# Fitting a nanobody to a YgiT-type zinc finger

The site on this YgiT-type zinc finger posed a problem of mixed chemistry: acidic side chains, which are costly to strip of water, lay among hydrophobic ones, which favor burial. A binder had to accommodate both across a surface of helix, strand and loop.

Target sequence: MGRGFVEEEIMRCLICKRGSTEPGTTTVTLERDGLIMVIKGVPAQVCENCAEAYVDEKVASELLTSAEAAAKSGAKVEIREYVTA

Starting nanobody: QVQLVESGGGLVQAGGSLRLSCAASGFTRLNSLTAWFRRAPGKEREFVAAIRLLSGRTYYTDSVKGRFTISRDHAKNTVSLQMNSLRPEDTAVYYCARSLGGYNYDLEEEYVYWGQGTRVTVSA

Backbone model:
């Protein structure tokens, strides 16, 4: 049974190079075509030492797809919670 | 922890077009850049184009401005390089790369993850 090595996304932080990441959340702010969108509670691996956040590429894709759709709908400012399962 | 896979290279005549794709997976910093670099035979690898993940801001080397377009397909999680009006001088191996989010978008040293490269040959 592997605890945290092959079954979890624990990684050495690439920024501070001292801490390891652990599951947590981060707030993302992004802009698209006049839209400013703030998404709270985004799942991330967060460095225990420097708080740097790393987001799975699939999650990043979801955020960007959502922002683009909102911008096309004419939204200018949105604040959302990340939708979990 | 990012993995990058390039595709779309090939042989094309001058004036033609190709579209390169770079698929990414793994965990990334949201302030990262995805870039294309190229290495022509006998030359050093040089910057071609980059796009910032979150903002979508794009950057190009002067010799490709107006001919190449970098873009991201959010649904497919791919970054593409549309190359139009190709010239024999564009012949190179093209590499996809991902940064940790530095400001120096055109410096090779800013990029931590690299793909295997895809070959583009433009015949006269």
């Amino acid at each position: 049974m592997g605890r945290g090595f092959v079954e979890e996304e624990i990684m050495r932080c690439l920024i501070c190079k001292r801490g390891s990441t652990e599951p947590g959340t981060t707030t993302v702010t992004l802009e698209r075509d006049g839209l400013i969108m703030v998404i709270k509670g985004v799942p991330a691996q967060v460095c225990e030492n420097c708080a740097e956040a790393y987001v799975d590429e699939k999650v990043a894709s979801e955020l960007l797809t959502s922002a683009e759709a909102a911008a096309k709908s004419g939204a200018k400012v949105e604040i959302r919670e990340y939708v979990t399962a | 922890q990012v993995q990058l896979v390039e595709s779309g290279g090939g042989l094309v005549q001058a004036g033609g077009s190709l579209r390169l794709s770079c698929a990414a997976s793994g965990f990334t910093r949201l302030n990262s850049l995805t870039a294309w670099f190229r290495r022509a035979p006998g030359k050093e690898r040089e910057f071609v184009a980059a796009i910032r993940l979150l903002s979508g801001r794009t950057y190009y080397t002067d010799s490709v401005k107006g001919r190449f377009t970098i873009s991201r397909d959010h649904a497919k999680n791919t970054v593409s390089l549309q190359m139009n009006s190709l010239r024999p001088e564009d012949t190179a191996v093209y590499y996809c790369a991902r940064s940790l989010g530095g400001y120096n978008y055109d410096l090779e040293e800013e990029y931590v993850y690299w793909g295997q490269g895809t070959r583009v040959t433009v015949s006269a």

All structures and binding outcomes here were computed, and none was measured. Each mutant was built from and compared with the incumbent, the best design so far. Residues belong to the nanobody unless labelled as the target's.

## 1. T28N/L30Y

In CDR1, T28 shared a backbone hydrogen bond with target V55, and L30 rested against target V28, V55 and A60. The mutant's affinity was estimated to be lower than the incumbent's. It could not be placed reliably, so contacts offered no explanation.

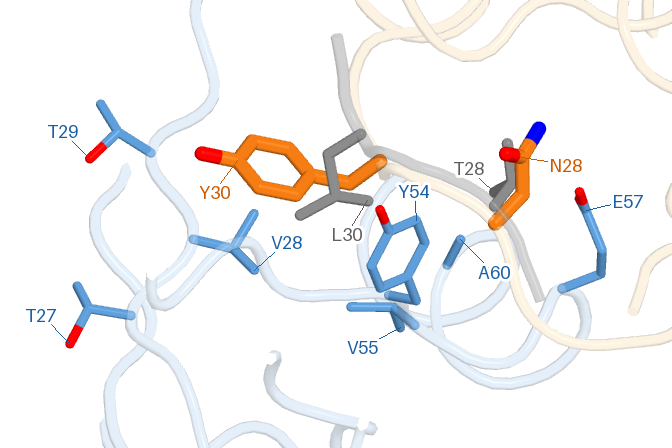
T28N/L30Y near target V28, V55, E57 and A60, with old side chains gray, new ones orange and target residues blue. Throughout, dashed lines are the polar contacts of just the one model drawn; the text goes by what most predictions agree on, which may be fewer bonds.

## 2. T28L/R98G/L100D

T28 lay against target E57, while in CDR3, R98 formed a salt bridge with that glutamate and L100 touched target L14. The predicted grip was far looser than before. No dependable pose emerged, but removing a positive charge and adding a negative one plausibly suited this acidic surface poorly.

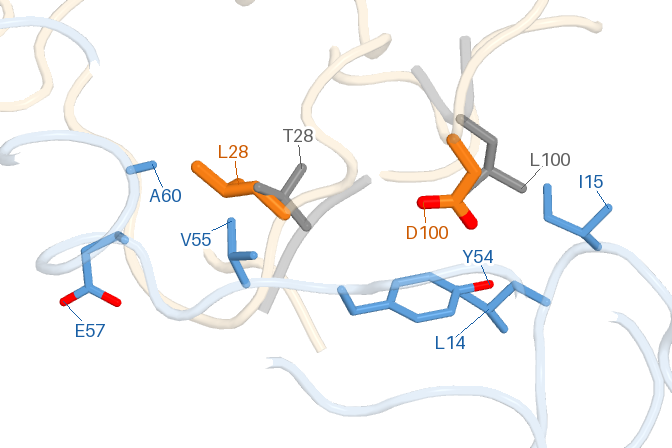
T28L and L100D with target L14, I15, V55 and E57.

## 3. L53R/Y113F

L53 in CDR2 touched target L64, and Y113 in CDR3 grazed target L14. Modelled in complex, the mutant was seemingly a stronger binder, and it became the incumbent. R53 kept the leucine contact and added a salt bridge to target E57 and a backbone hydrogen bond to target R32. Framework R72 gained bonds to target T65 and E68. Since F113 still only grazed the target, charge pairing seemed the likelier cause, though neither swap was tested alone.

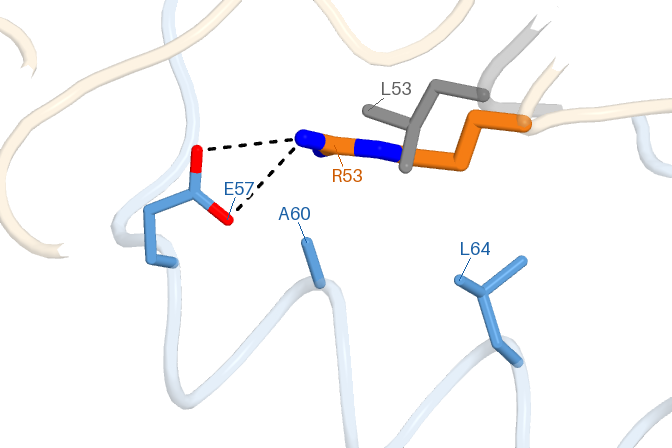
L53R beside target E57, A60 and L64.

## 4. L54I/S55D

In CDR2, L54 leaned on target L30 and made backbone hydrogen bonds with target E31 and R32, both of which S55 skimmed. Predicted engagement intensified greatly, and both swaps were carried forward. I54 preserved its predecessor's contacts, while D55 settled against target E31. An acid beside an acid hardly explained the gain; perhaps β-branched isoleucine favored the extended backbone needed for strand pairing.

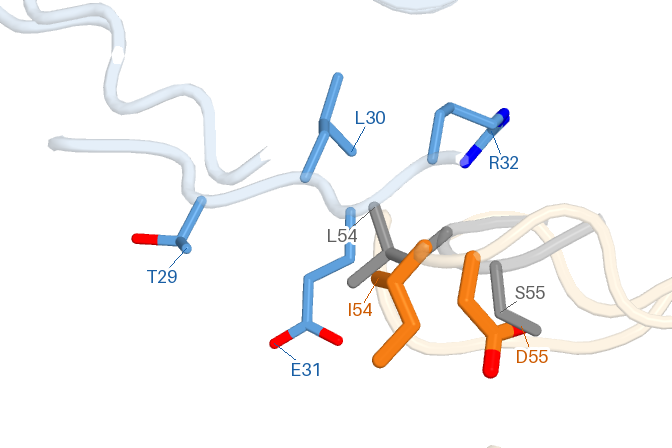
L54I/S55D along target T29, L30, E31 and R32.

## 5. R53L/I54L/F113Y

R53 paired with target E57, I54 touched target L30, and F113 now met target L14. In the prediction, this mutant seemed to bind less strongly than the incumbent. The salt bridge and the contact with target L30 disappeared while the backbone bonds survived, suggesting that these side chains contributed beyond strand pairing.

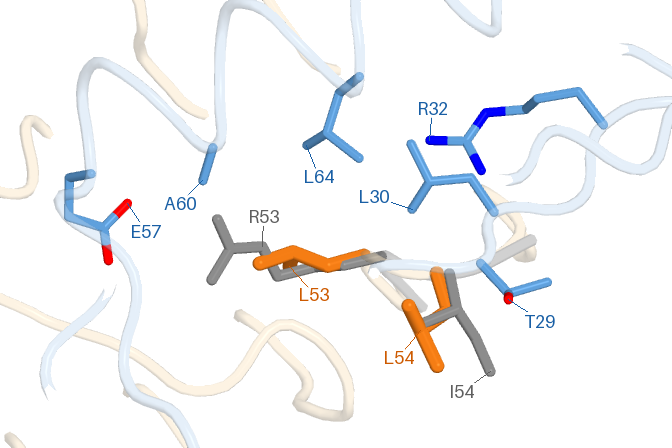
R53L and I54L with target L30, R32, E57 and L64.

## 6. F27L/L30M/I54V

F27 lay across target Q45, Y54, V55 and D56; L30 met target V28, V55 and A60; and I54 touched target L30. Affinity was estimated to be higher, making this mutant the incumbent. L27 exchanged target V55 for target M11, M30 and V54 kept the same partners, and R53 regained a contact with target L64 lost in mutant 4. A finer hydrophobic fit was plausible, but no single swap could be credited.

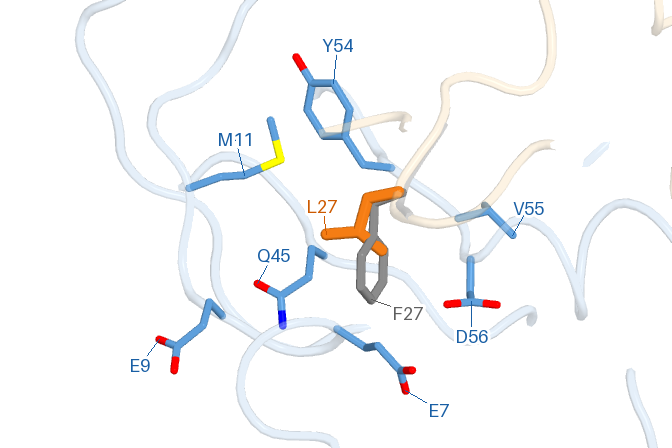
F27L among target M11, Q45, Y54, V55 and D56.

## 7. D55S/F113Y

D55 now only brushed target E31 and R32, and F113 rested on target L14. The computed grip was much looser than before. Both replacements made the same contacts as their predecessors, but V54 lost its backbone bond to target E31 and L27 parted from target D56. The damage may therefore have been indirect.

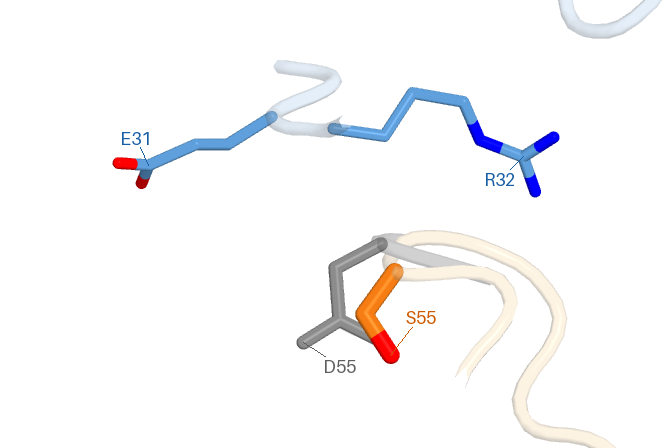
D55S beside target E31 and R32.

## 8. L27F/R53L

L27 touched target M11, Q45, Y54 and D56, while R53 bridged to target E57 and lay along target A60 and L64. The modelled mutant appeared to be a weaker binder. F27 retained all of leucine's partners, but L53 lost target E57 and A60. This again pointed to R53, even though R72 picked up a salt bridge to the same glutamate.

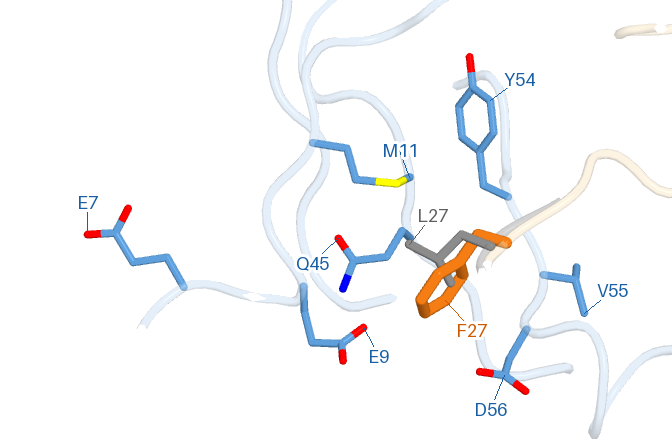
L27F with target M11, Q45, Y54, V55 and D56.

## 9. T28V/V54I/D55E

T28 hydrogen-bonded to target E57, V54 touched target L30, and D55 skimmed target E31 and R32. Engagement was predicted to fade sharply. Lacking a hydroxyl, V28 lost that hydrogen bond; I54 lost target L30, and E55 remained peripheral. Isoleucine had served at position 54 before, so the other swaps or the combination were likelier causes.

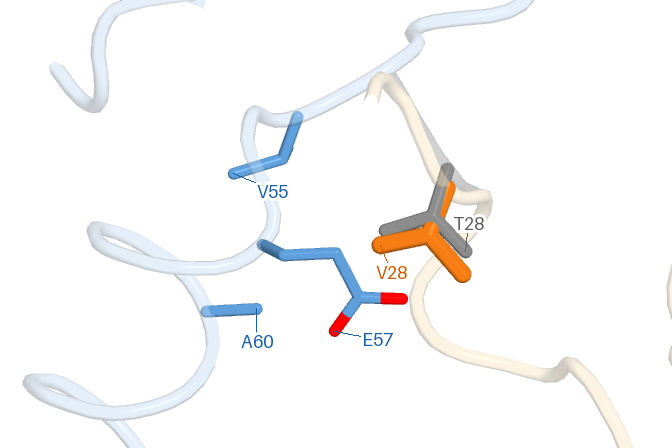
T28V near target V55, E57 and A60.

## 10. L27F/V54L

L27 sat against the patch around target M11 and Y54, and V54 against target L30. The mutant was predicted to bind about as strongly as the incumbent, which was retained. F27 traded target M11 for target V55, and L54 lost target L30 but kept its backbone bonds. Both swaps seemed tolerable, further implicating R53L in mutant 8.

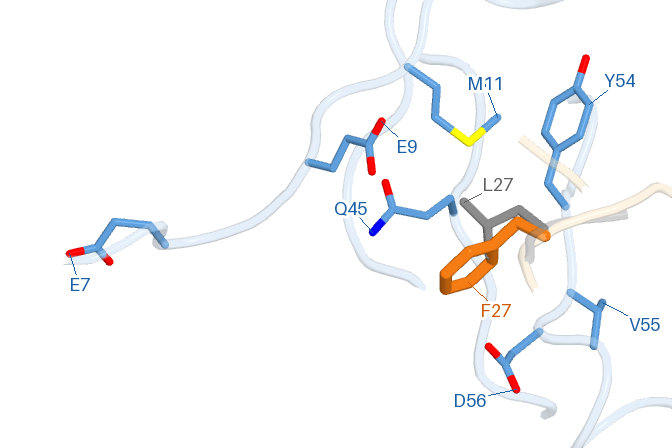
L27F amid target M11, Q45, Y54 and V55.

## 11. L27D/M30V

L27 contacted target M11, Q45, Y54 and D56, and M30 covered target V28, V55 and A60. Estimated affinity was far lower than the incumbent's. The pose was too uncertain to assign contacts. Aspartate may have been repelled by target D56, and valine may have been too short to replace methionine.

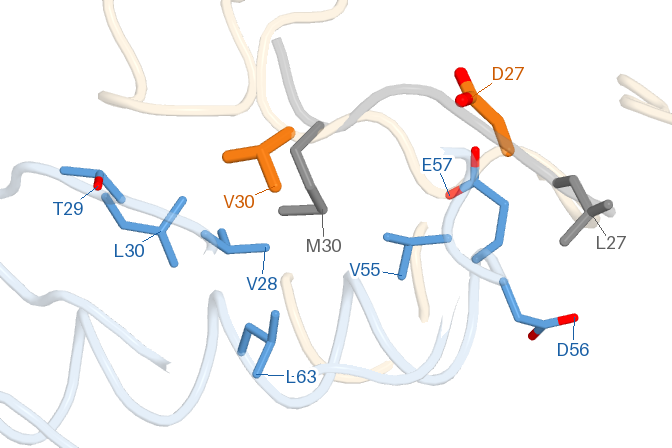
L27D/M30V laid onto the incumbent's pose, near target V28, V55 and D56.

## 12. G26N/G56N

G26 in CDR1 shared a backbone hydrogen bond with target E57, and G56 in CDR2 grazed target R32. The modelled grip was far looser than before. N26 kept its bond and N56 brushed target L64, but hydrogen bonds from T28 to target E57 and framework H74 to target E68 vanished. One or both glycines may have allowed a loop shape that asparagine disturbed.

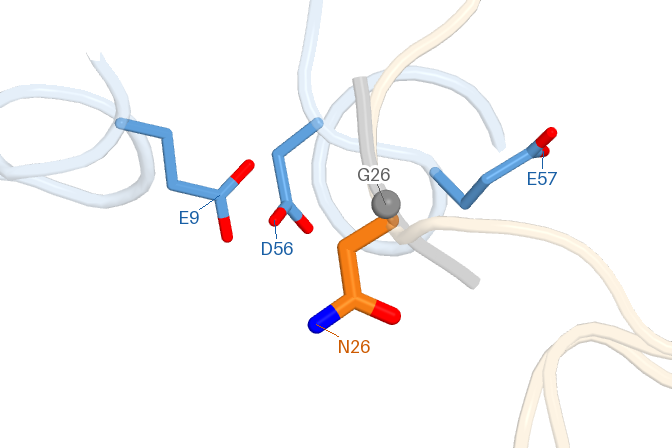
G26N near target E9, D56 and E57.

## 13. M30L/V54H

M30 lay against target V28, V55 and A60, and V54 against target L30. Modelled with the target, the mutant seemed a weaker binder. Leucine kept methionine's partners and added target L64, whereas H54 retained only its backbone bonds. Polar histidine may have suited this hydrophobic spot poorly, although mutant 10 had lost the same contact harmlessly and M30L could have contributed.

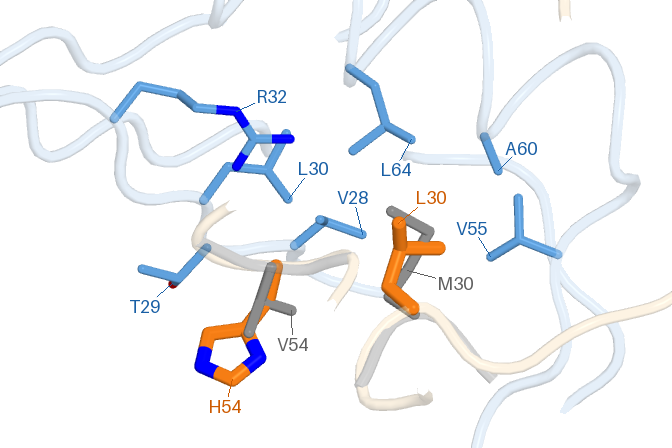
M30L/V54H with target V28, L30, R32, V55 and L64.

## 14. L27F/R29S/M30I

L27 and M30 occupied their usual patches, while R29 touched target I15 and Y54 and formed a salt bridge with target E52. Computed engagement faded relative to the incumbent. S29 made only a hydrogen bond to target E52, and I30 did not reach target V55. Because F27 had been tolerated, these shorter side chains were the likelier causes.

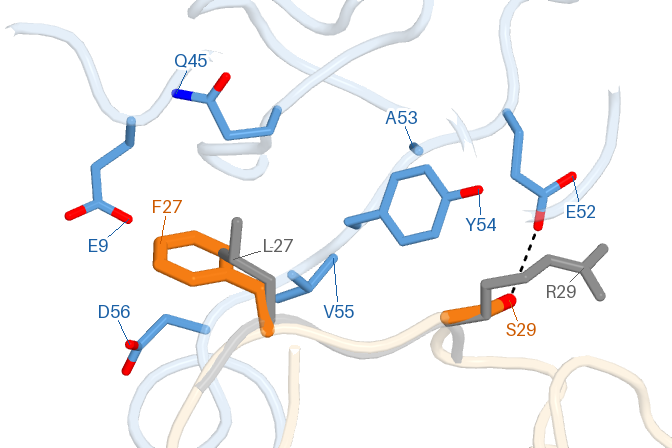
L27F and R29S near target Q45, E52, Y54 and V55.

## 15. R53G/D55S

R53 engaged target E57, A60 and L64, while D55 lightly touched target E31 and R32. In the model, the mutant seemed to bind far less strongly than the incumbent. G53 and S55 each made a backbone hydrogen bond to target R32, but arginine's contacts with the helix were gone, which probably explained much of the decline.

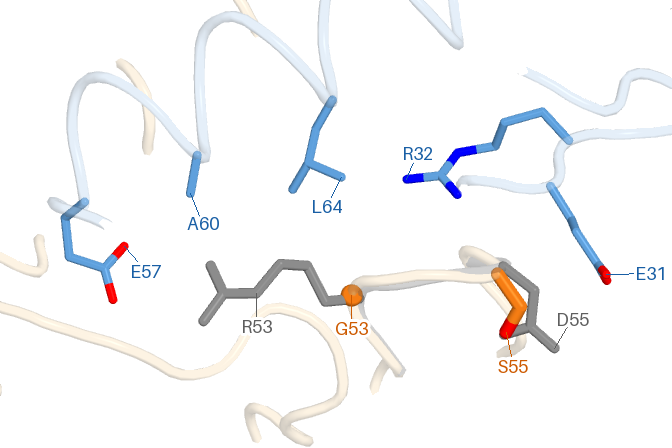
R53G/D55S with target E31, R32, E57, A60 and L64.

## 16. T28H/D55S/R98K

T28 hydrogen-bonded to target V55 and E57, D55 brushed target E31 and R32, and R98 paired with target E57. Affinity was estimated to be close to that of the incumbent, which stayed. H28 kept only the backbone bond to target V55, S55 remained peripheral, and K98 preserved the salt bridge. Unless the swaps offset one another, neither the T28 hydroxyl nor D55 was essential.

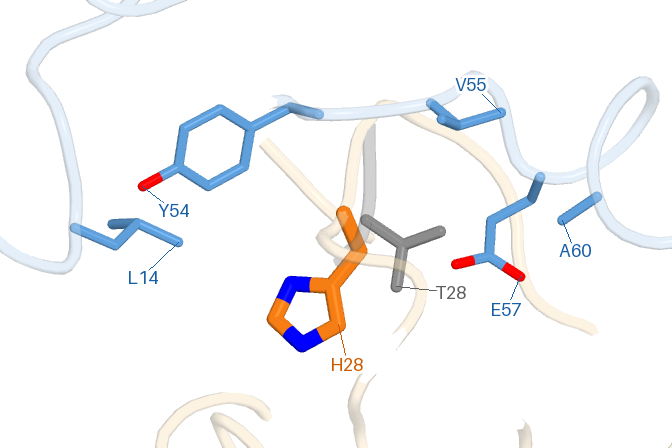
T28H near target L14, Y54, V55 and E57.

## What this target wants from a binder

The best design was mutant 6, carrying F27L/L30M/L53R/L54V/S55D/Y113F relative to the start. It was predicted to bind far better than the starting nanobody, with a confidently modelled interface.

Final sequence: QVQLVESGGGLVQAGGSLRLSCAASGLTRMNSLTAWFRRAPGKEREFVAAIRRVDGRTYYTDSVKGRFTISRDHAKNTVSLQMNSLRPEDTAVYYCARSLGGYNYDLEEEYVFWGQGTRVTVSA

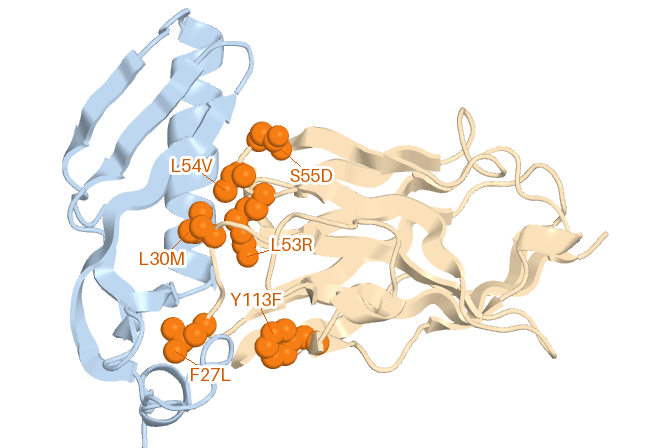
The final complex, with the target pale blue, the nanobody pale orange and changed side chains as orange spheres.

The predictions favored backbone pairing from G26, T28 and V54 to target E57, V55 and E31, respectively. Around it, they favored basic side chains facing glutamates: R53 and arginine or lysine at 98 for target E57, R29 for target E52, and the unvaried R72 for target E68.

They also favored hydrophobic cover: leucine or phenylalanine at 27, methionine at 30, valine or another aliphatic residue at 54, and L100 and F113 against target L14. D55 accompanied a large gain, but its own role remained unresolved.

Although every swap was tested in combination, the predictions argued against removing the basic side chains, placing acids at 27 or 100, putting β-branched or aromatic residues at 30, restoring tyrosine at 113, and replacing G26 and G56 together.